Interviewer: The target is a YCII-related domain-containing protein from Rhodobacterales.

Target sequence: MSTIPEGHTLFVVDIEYTVPMEQIQAVIEPHMAFVRNAYAEGRFIASGAKVPRTGGVIVMTAPSLEDAQAYLAADPFVTENVASYSYTQFMPSNLHPALK

Starting binder sequence: SPFAGVDFSGMTRAQQVDERLSLLDYLYMAYMNELDERGGRGDARDRELREAIEEIKALYKIYMKKLEEVKKEEAAQ

Here is the predicted structure of the unmutated complex.
Amino acid sequence: MSTIPEGHTLFVVDIEYTVPMEQIQAVIEPHMAFVRNAYAEGRFIASGAKVPRTGGVIVMTAPSLEDAQAYLAADPFVTENVASYSYTQFMPSNLHPALK
Amino acid sequence: SPFAGVDFSGMTRAQQVDERLSLLDYLYMAYMNELDERGGRGDARDRELREAIEEIKALYKIYMKKLEEVKKEEAAQ
């Protein structure tokens, strides 16, 4: 089973915190539960906090931008409106062998 | 301590706090995943993991507050 399903591309999702860190902290546990499930479902490839920690980055698979947006609509960072998400879609034409 | 053996030399205070938070992010995911893989055995290892996870959560709260404080201090320079 390949890491990136047929018919999918990759999306780099840039997350910018729009509230103070204390408010991010209040949502972090349910956010991390969502993230763990997304990895279990094979949708997330990599993710983490930016350096410096102004937000985060998700690398995920999806068949379309609409699917990626619908998937992340359930992310507590989105439902609680504590971060702004922007999307860059790319075709993973060159991929590390461990991800194939 | 989850930070034992980590070298923070050469970092600003904000960078040191960020590094601690990044390690906590990693450990949280690793320990939660191990609990899931074990399937709820309820043995000594499960208890150790749950205790470690609670410590990670507590440290995360502390360092998130500290990050805001340190950034304020550095910006006032």
């Amino acid at each position: 089973m390949s890491t990136i399903p047929e018919g999918h591309t990759l999306f780099v999702v840039d997350i910018e915190y729009t509230v103070p860190m204390e408010q991010i902290q209040a949502v972090i546990e349910p956010h991390m539960a969502f993230v763990r499930n997304a990895y279990a479902e094979g949708r997330f490839i990599a993710s983490g906090a930016k350096v410096p920690r102004t937000g985060g980055v998700i690398v995920m698979t999806a068949p379309s931008l609409e699917d990626a947006q619908a998937y992340l609509a359930a992310d507590p960072f989105v439902t609680e409106n504590v971060a702004s998400y922007s999307y860059t879609q790319f075709m993973p034409s060159n991929l590390h062998p461990a991800l194939k | 301590s989850p930070f034992a053996g980590v070298d923070f030399s050469g970092m600003t205070r904000a960078q040191q706090v960020d590094e601690r938070l990044s390690l906590l992010d990693y450990l949280y995911m690793a320990y939660m995943n191990e609990l899931d893989e074990r399937g709820g055995r309820g043995d000594a290892r499960d208890r150790e993991l749950r205790e470690a996870i609670e410590e990670i959560k507590a440290l995360y709260k502390i360092y998130m507050k500290k990050l805001e404080e340190v950034k304020k201090e550095e910006a006032a320079q």

Designer: All structures and binding changes here are computed predictions rather than measurements.

Interviewer: Could M64R give the binder a tighter hold on the target?

Designer: No, the predicted hold is far looser. The binder's Met64, on helix 2, rests against the target's Met21, Ile24 and Gln25, and with arginine there the binder has no reliable placement. A charge probably fits poorly in this largely nonpolar patch. The starting design remains the reference.

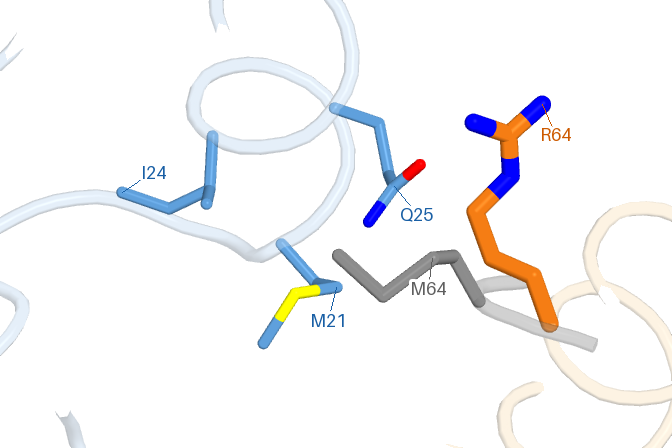
M64R beside target Met21, Ile24 and Gln25, with the old side chain gray, the new one orange and target residues blue. These views use one predicted model apiece and draw its polar contacts as dashes; some don't hold up in repeat predictions, and the text doesn't count them.

Interviewer: Is L21F likely to harm binding?

Designer: Yes, it is predicted to be very harmful. The binder's Leu21, on helix 1, lies against the target's Arg53. An aromatic ring may be too bulky for that space, though the mutant's modelled complex is too uncertain to show it.

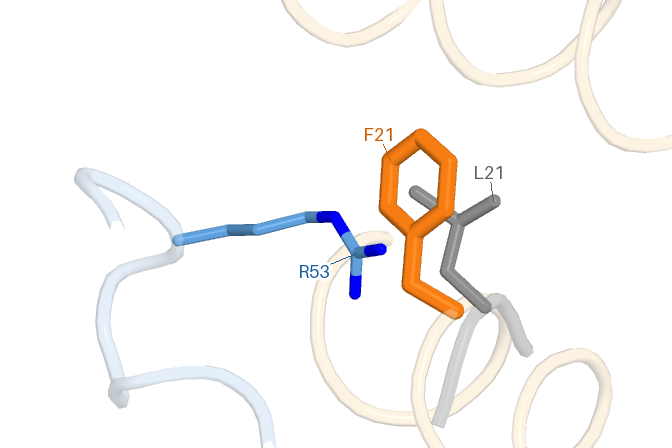
L21F beside target Arg53.

Interviewer: Does D18R compromise binding relative to the reference?

Designer: Yes, severely, according to the prediction. Asp18, on the binder's first helix, forms a salt bridge with the target's Arg53. Reversing its charge presumably turns attraction into repulsion, and no convincing bound arrangement emerges.

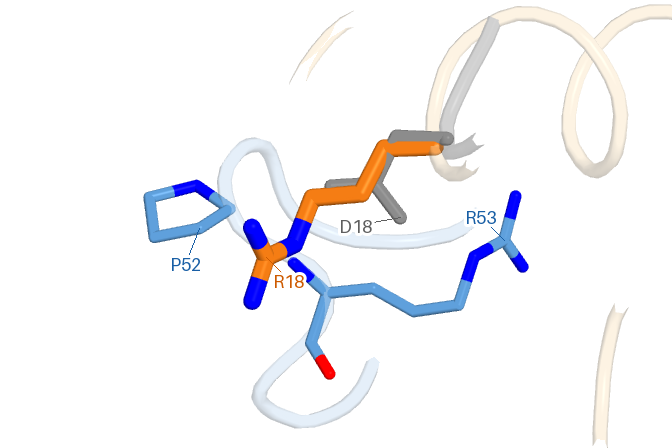
D18R laid onto the earlier design's pose, with target Pro52 and Arg53.

Interviewer: Could Y60M tighten the hold?

Designer: No, the computed hold stays similar. The binder's Tyr60, on helix 2, leans on the target's Ile28, which methionine only grazes. That suggests the ring's contact contributes little. With nothing gained, the reference keeps tyrosine.

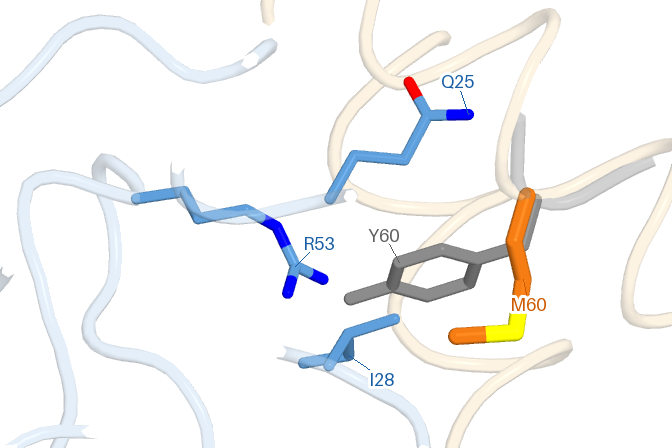
Y60M with target Gln25, Ile28 and Arg53.

Interviewer: Is D36N likely to hurt?

Designer: Yes, a large loss of binding is expected. The binder's Asp36, on helix 1, pairs with the target's Arg36 in a salt bridge. Asparagine is about the same size but neutral, and it leaves the binder's position on the target uncertain. The negative charge therefore seems to be what matters.

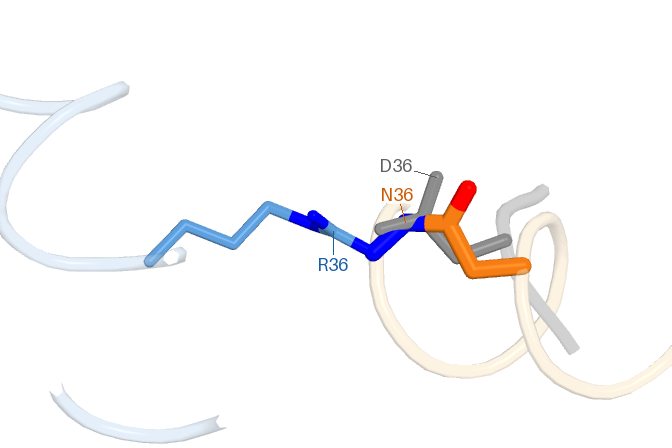
D36N beside target Arg36.

Interviewer: Does A14R compromise binding?

Designer: No, it is a predicted improvement. The binder's Ala14, on helix 1, has no steady contact with the target, while the longer arginine just reaches the target loop of Pro52, Arg53 and Thr54. Elsewhere on the binder, Asp18 trades its salt bridge with target Arg53 for a hydrogen bond to that residue's backbone, and Glu68 settles against target Pro20. Arginine's own contact is so light that the gain may come from these adjustments. A14R is carried forward in the new reference.

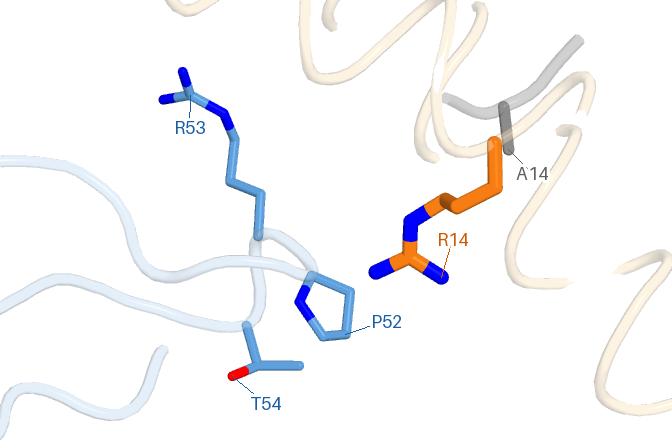
A14R with target Pro52, Arg53 and Thr54.

Interviewer: Could M32R give a firmer grip?

Designer: No, the modelled grip is much weaker. The binder's Met32, on helix 1, lies along the target's Arg36 and hydrogen bonds to it through its own backbone. Arginine still lies there, but without that bond, and it brings one positive charge close to another. Repulsion is the likely problem.

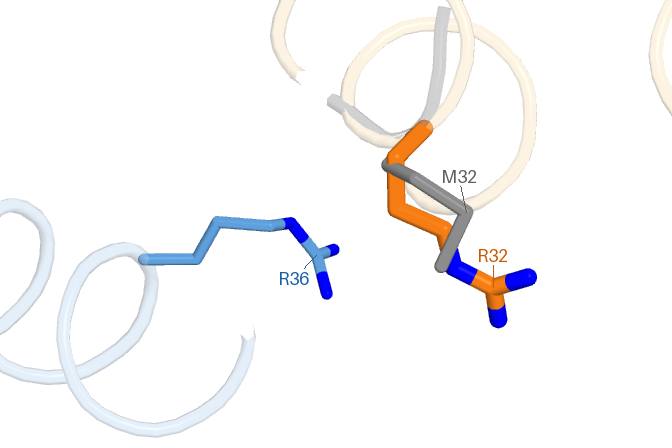
M32R beside target Arg36.

Interviewer: Is K61L likely to be harmful?

Designer: Yes, predicted binding is weaker. The binder's Lys61, on helix 2, touches the target's Gln25, and so does leucine, while binder Tyr60 loses contact with target Ile28. Since Y60M weakens that same contact without an evident cost, the contacts do not clearly explain this result.

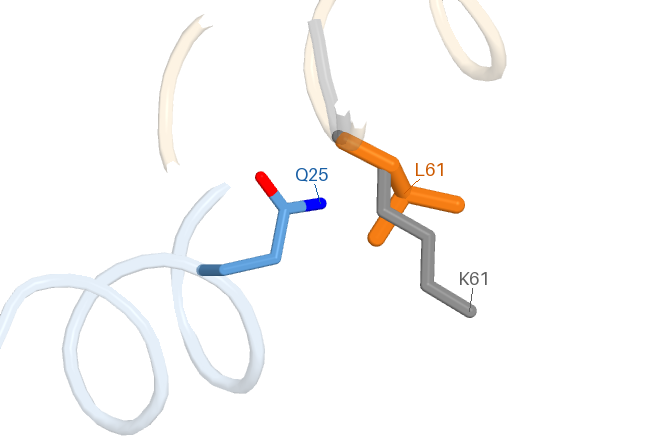
K61L beside target Gln25.

Interviewer: Does L21Y set binding back from the reference?

Designer: Yes, the prediction is far worse. Like the binder's Leu21, tyrosine touches the target's Arg53, and it also reaches target Met21 and Gln25, hydrogen bonding to the latter. But the binder's Asp18 and Ser22 lose their hydrogen bonds to target Arg53. On binder helix 2, Tyr60 shifts from target Ile28 to Gln25, and Met64 picks up target Glu22. Together with L21F, this suggests that a large ring here disturbs the fit around the target loop, at a cost the new contacts cannot repay.

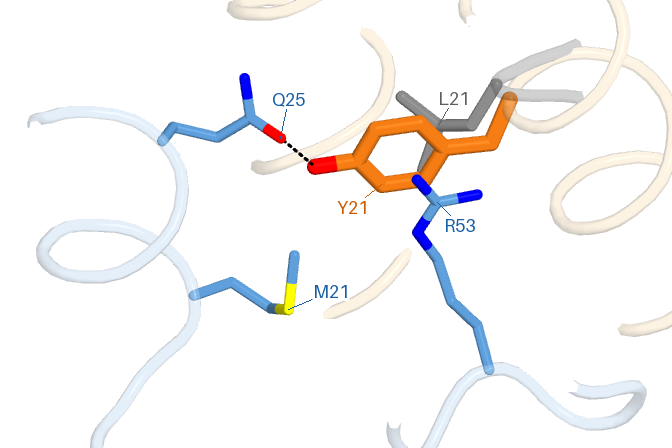
L21Y with target Met21, Gln25 and Arg53.

Interviewer: Could E68I strengthen the hold?

Designer: No, a far looser hold is expected. The binder's Glu68, on helix 2, sits against the target's Pro20 and Met21 and hydrogen bonds to the Met21 backbone. Isoleucine touches target Met21 and Glu22, but its side chain cannot make that bond, which probably explains much of the loss. The binder's Leu67 also comes away from target Met21 and Arg53, and its Asp18 returns to a salt bridge with Arg53.

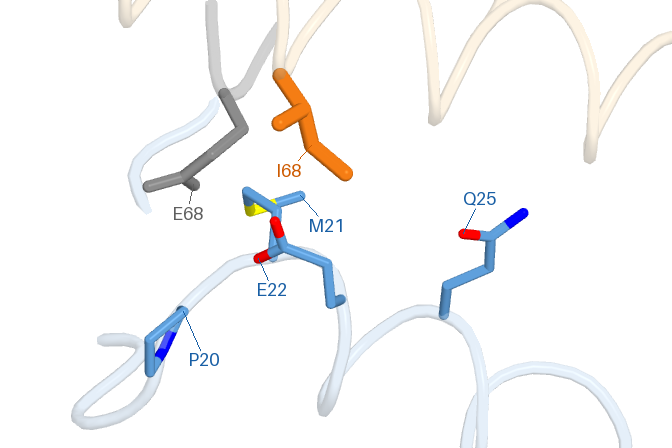
E68I with target Pro20, Met21, Glu22 and Gln25.

Interviewer: Is M64F likely to damage binding?

Designer: No, it is predicted to help. Phenylalanine keeps methionine's contacts with the target's Met21, Ile24 and Gln25 and extends to its Ile28. The broad, rigid ring plausibly covers this mostly hydrophobic helix face more fully. Meanwhile, binder Arg14 gains a hydrogen bond to the backbone of target Arg53, and binder Ser22 loses its bond to that residue. M64F joins A14R in the reference.

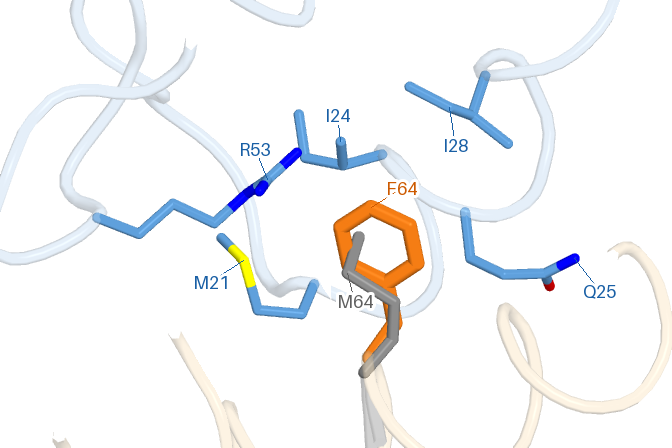
M64F with target Met21, Ile24, Gln25, Ile28 and Arg53.

Interviewer: Does E68F compromise binding relative to that reference?

Designer: Yes, computed binding falls sharply. The binder loses glutamate's fit against target Pro20 and Met21, including the backbone hydrogen bond, and the ring merely brushes target Glu22. Binder Arg14 also loses its bond to the backbone of target Arg53. As with isoleucine, a nonpolar side chain seems unable to replace a hydrogen bond acceptor at the start of this target helix.

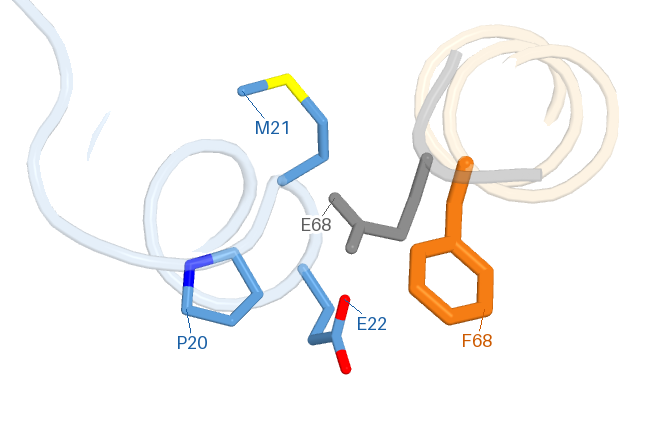
E68F with target Pro20, Met21 and Glu22.

Interviewer: Could M32L make the binder hold on more tightly?

Designer: No, the predicted hold is about the same. Leucine rests on the target's Arg36 as methionine does, though the backbone hydrogen bond goes. So do binder Met29's contact with target Tyr39 and binder Lys57's salt bridge with target Glu29. These appear dispensable here, which supports charge as the trouble with M32R. The reference keeps methionine.

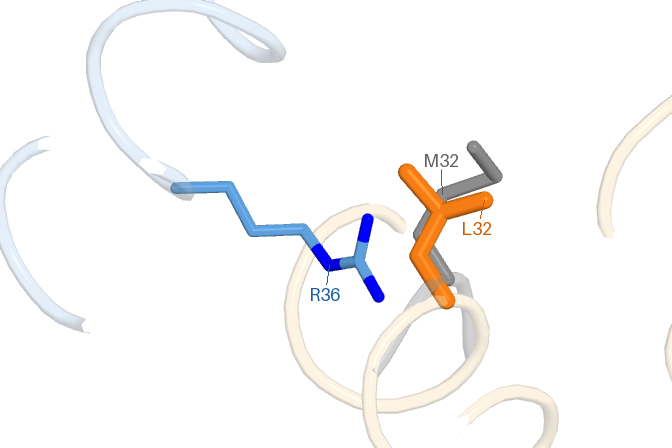
M32L beside target Arg36.

Interviewer: Is E68Q likely to do harm?

Designer: No, it is expected to be neutral. Glutamine preserves glutamate's contacts with the target's Pro20 and Met21, including the hydrogen bond to the backbone, and also touches target Glu22. Set beside E68I and E68F, this suggests that the position needs a hydrogen bond acceptor but can do without the charge. The reference keeps glutamate.

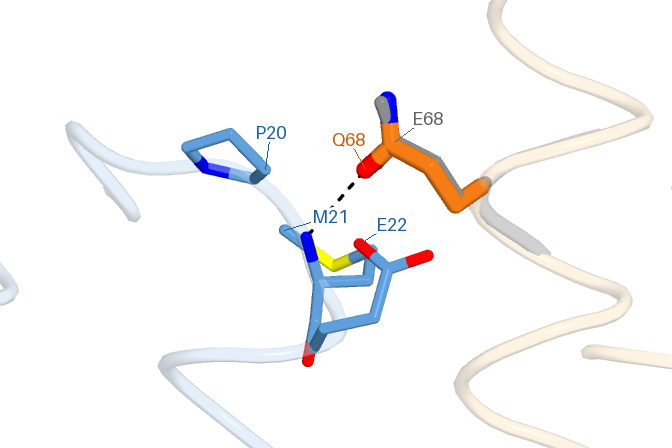
E68Q with target Pro20, Met21 and Glu22.

Interviewer: Does D18N weaken binding compared with the reference?

Designer: Yes, by a wide margin in the prediction. The binder's Asp18 nestles against the target's Arg53 and hydrogen bonds to its backbone, whereas asparagine hardly meets it. Binder Arg14 loses its bond to the same backbone, binder Phe64 leaves target Ile24, and binder Glu68 leaves target Pro20. Even without a salt bridge, the carboxylate seems important for seating the binder on this positively charged loop.

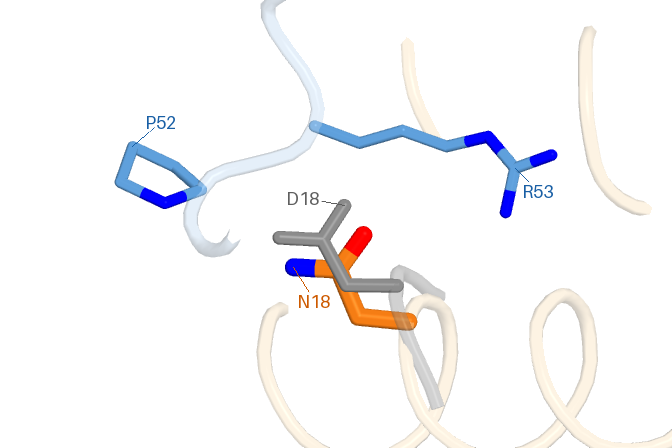
D18N with target Pro52 and Arg53.

Interviewer: Could D25E give a tighter hold?

Designer: No, the modelled hold is much looser. The binder's Asp25, on helix 1, forms a salt bridge with the target's Arg53, and glutamate keeps it while also touching target Met32. Around target Arg53, the binder's Ser22 regains a hydrogen bond, its Asp18 exchanges packing for a salt bridge and a bond through its own backbone, and its Arg14 loses its hydrogen bond. Binder Glu68 also slips off target Pro20. The longer side chain may push the binder out of position, though these mixed changes do not readily explain so large a drop.

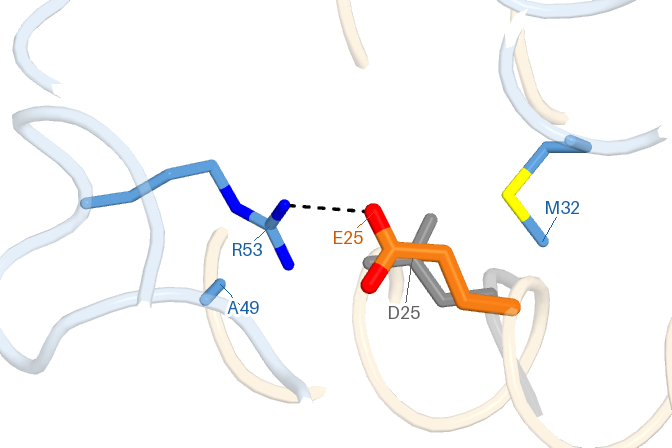
D25E with target Met32, Ala49 and Arg53.

Interviewer: Which design comes out best overall?

Designer: The one carrying A14R+M64F. Its predicted binding is far better than the starting design's, and its interface is modelled with confidence.

Final binder sequence: SPFAGVDFSGMTRRQQVDERLSLLDYLYMAYMNELDERGGRGDARDRELREAIEEIKALYKIYFKKLEEVKKEEAAQ

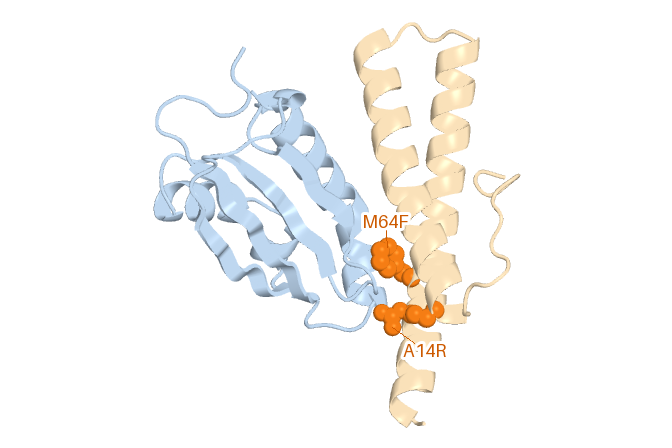
The whole final complex, with the target pale blue, the binder pale orange and the A14R+M64F side chains as orange spheres.

Interviewer: What does this target want from a binder?

Designer: The predictions favor a close fit around the target's Arg53. On the binder, that means arginine at 14 and aspartate at 18 bonding to the loop backbone, leucine at 21 for packing, and the short aspartate at 25 for the salt bridge. Further along the same helix, they favor a negative charge at 36 and a nonpolar methionine or leucine at 32, both facing the target's Arg36.

On binder helix 2, they favor phenylalanine at 64 against the target's Met21, Ile24, Gln25 and Ile28, and glutamate or glutamine at 68 to accept a hydrogen bond from the target's Met21 backbone. Lysine does better than leucine at binder position 61, while 60 takes either tyrosine or methionine.

The binder substitutions they warn against are arginine at 18, 32 or 64, asparagine in place of the acid at 18 or 36, an aromatic ring at 21, a longer acid at 25, and a nonpolar side chain at 68.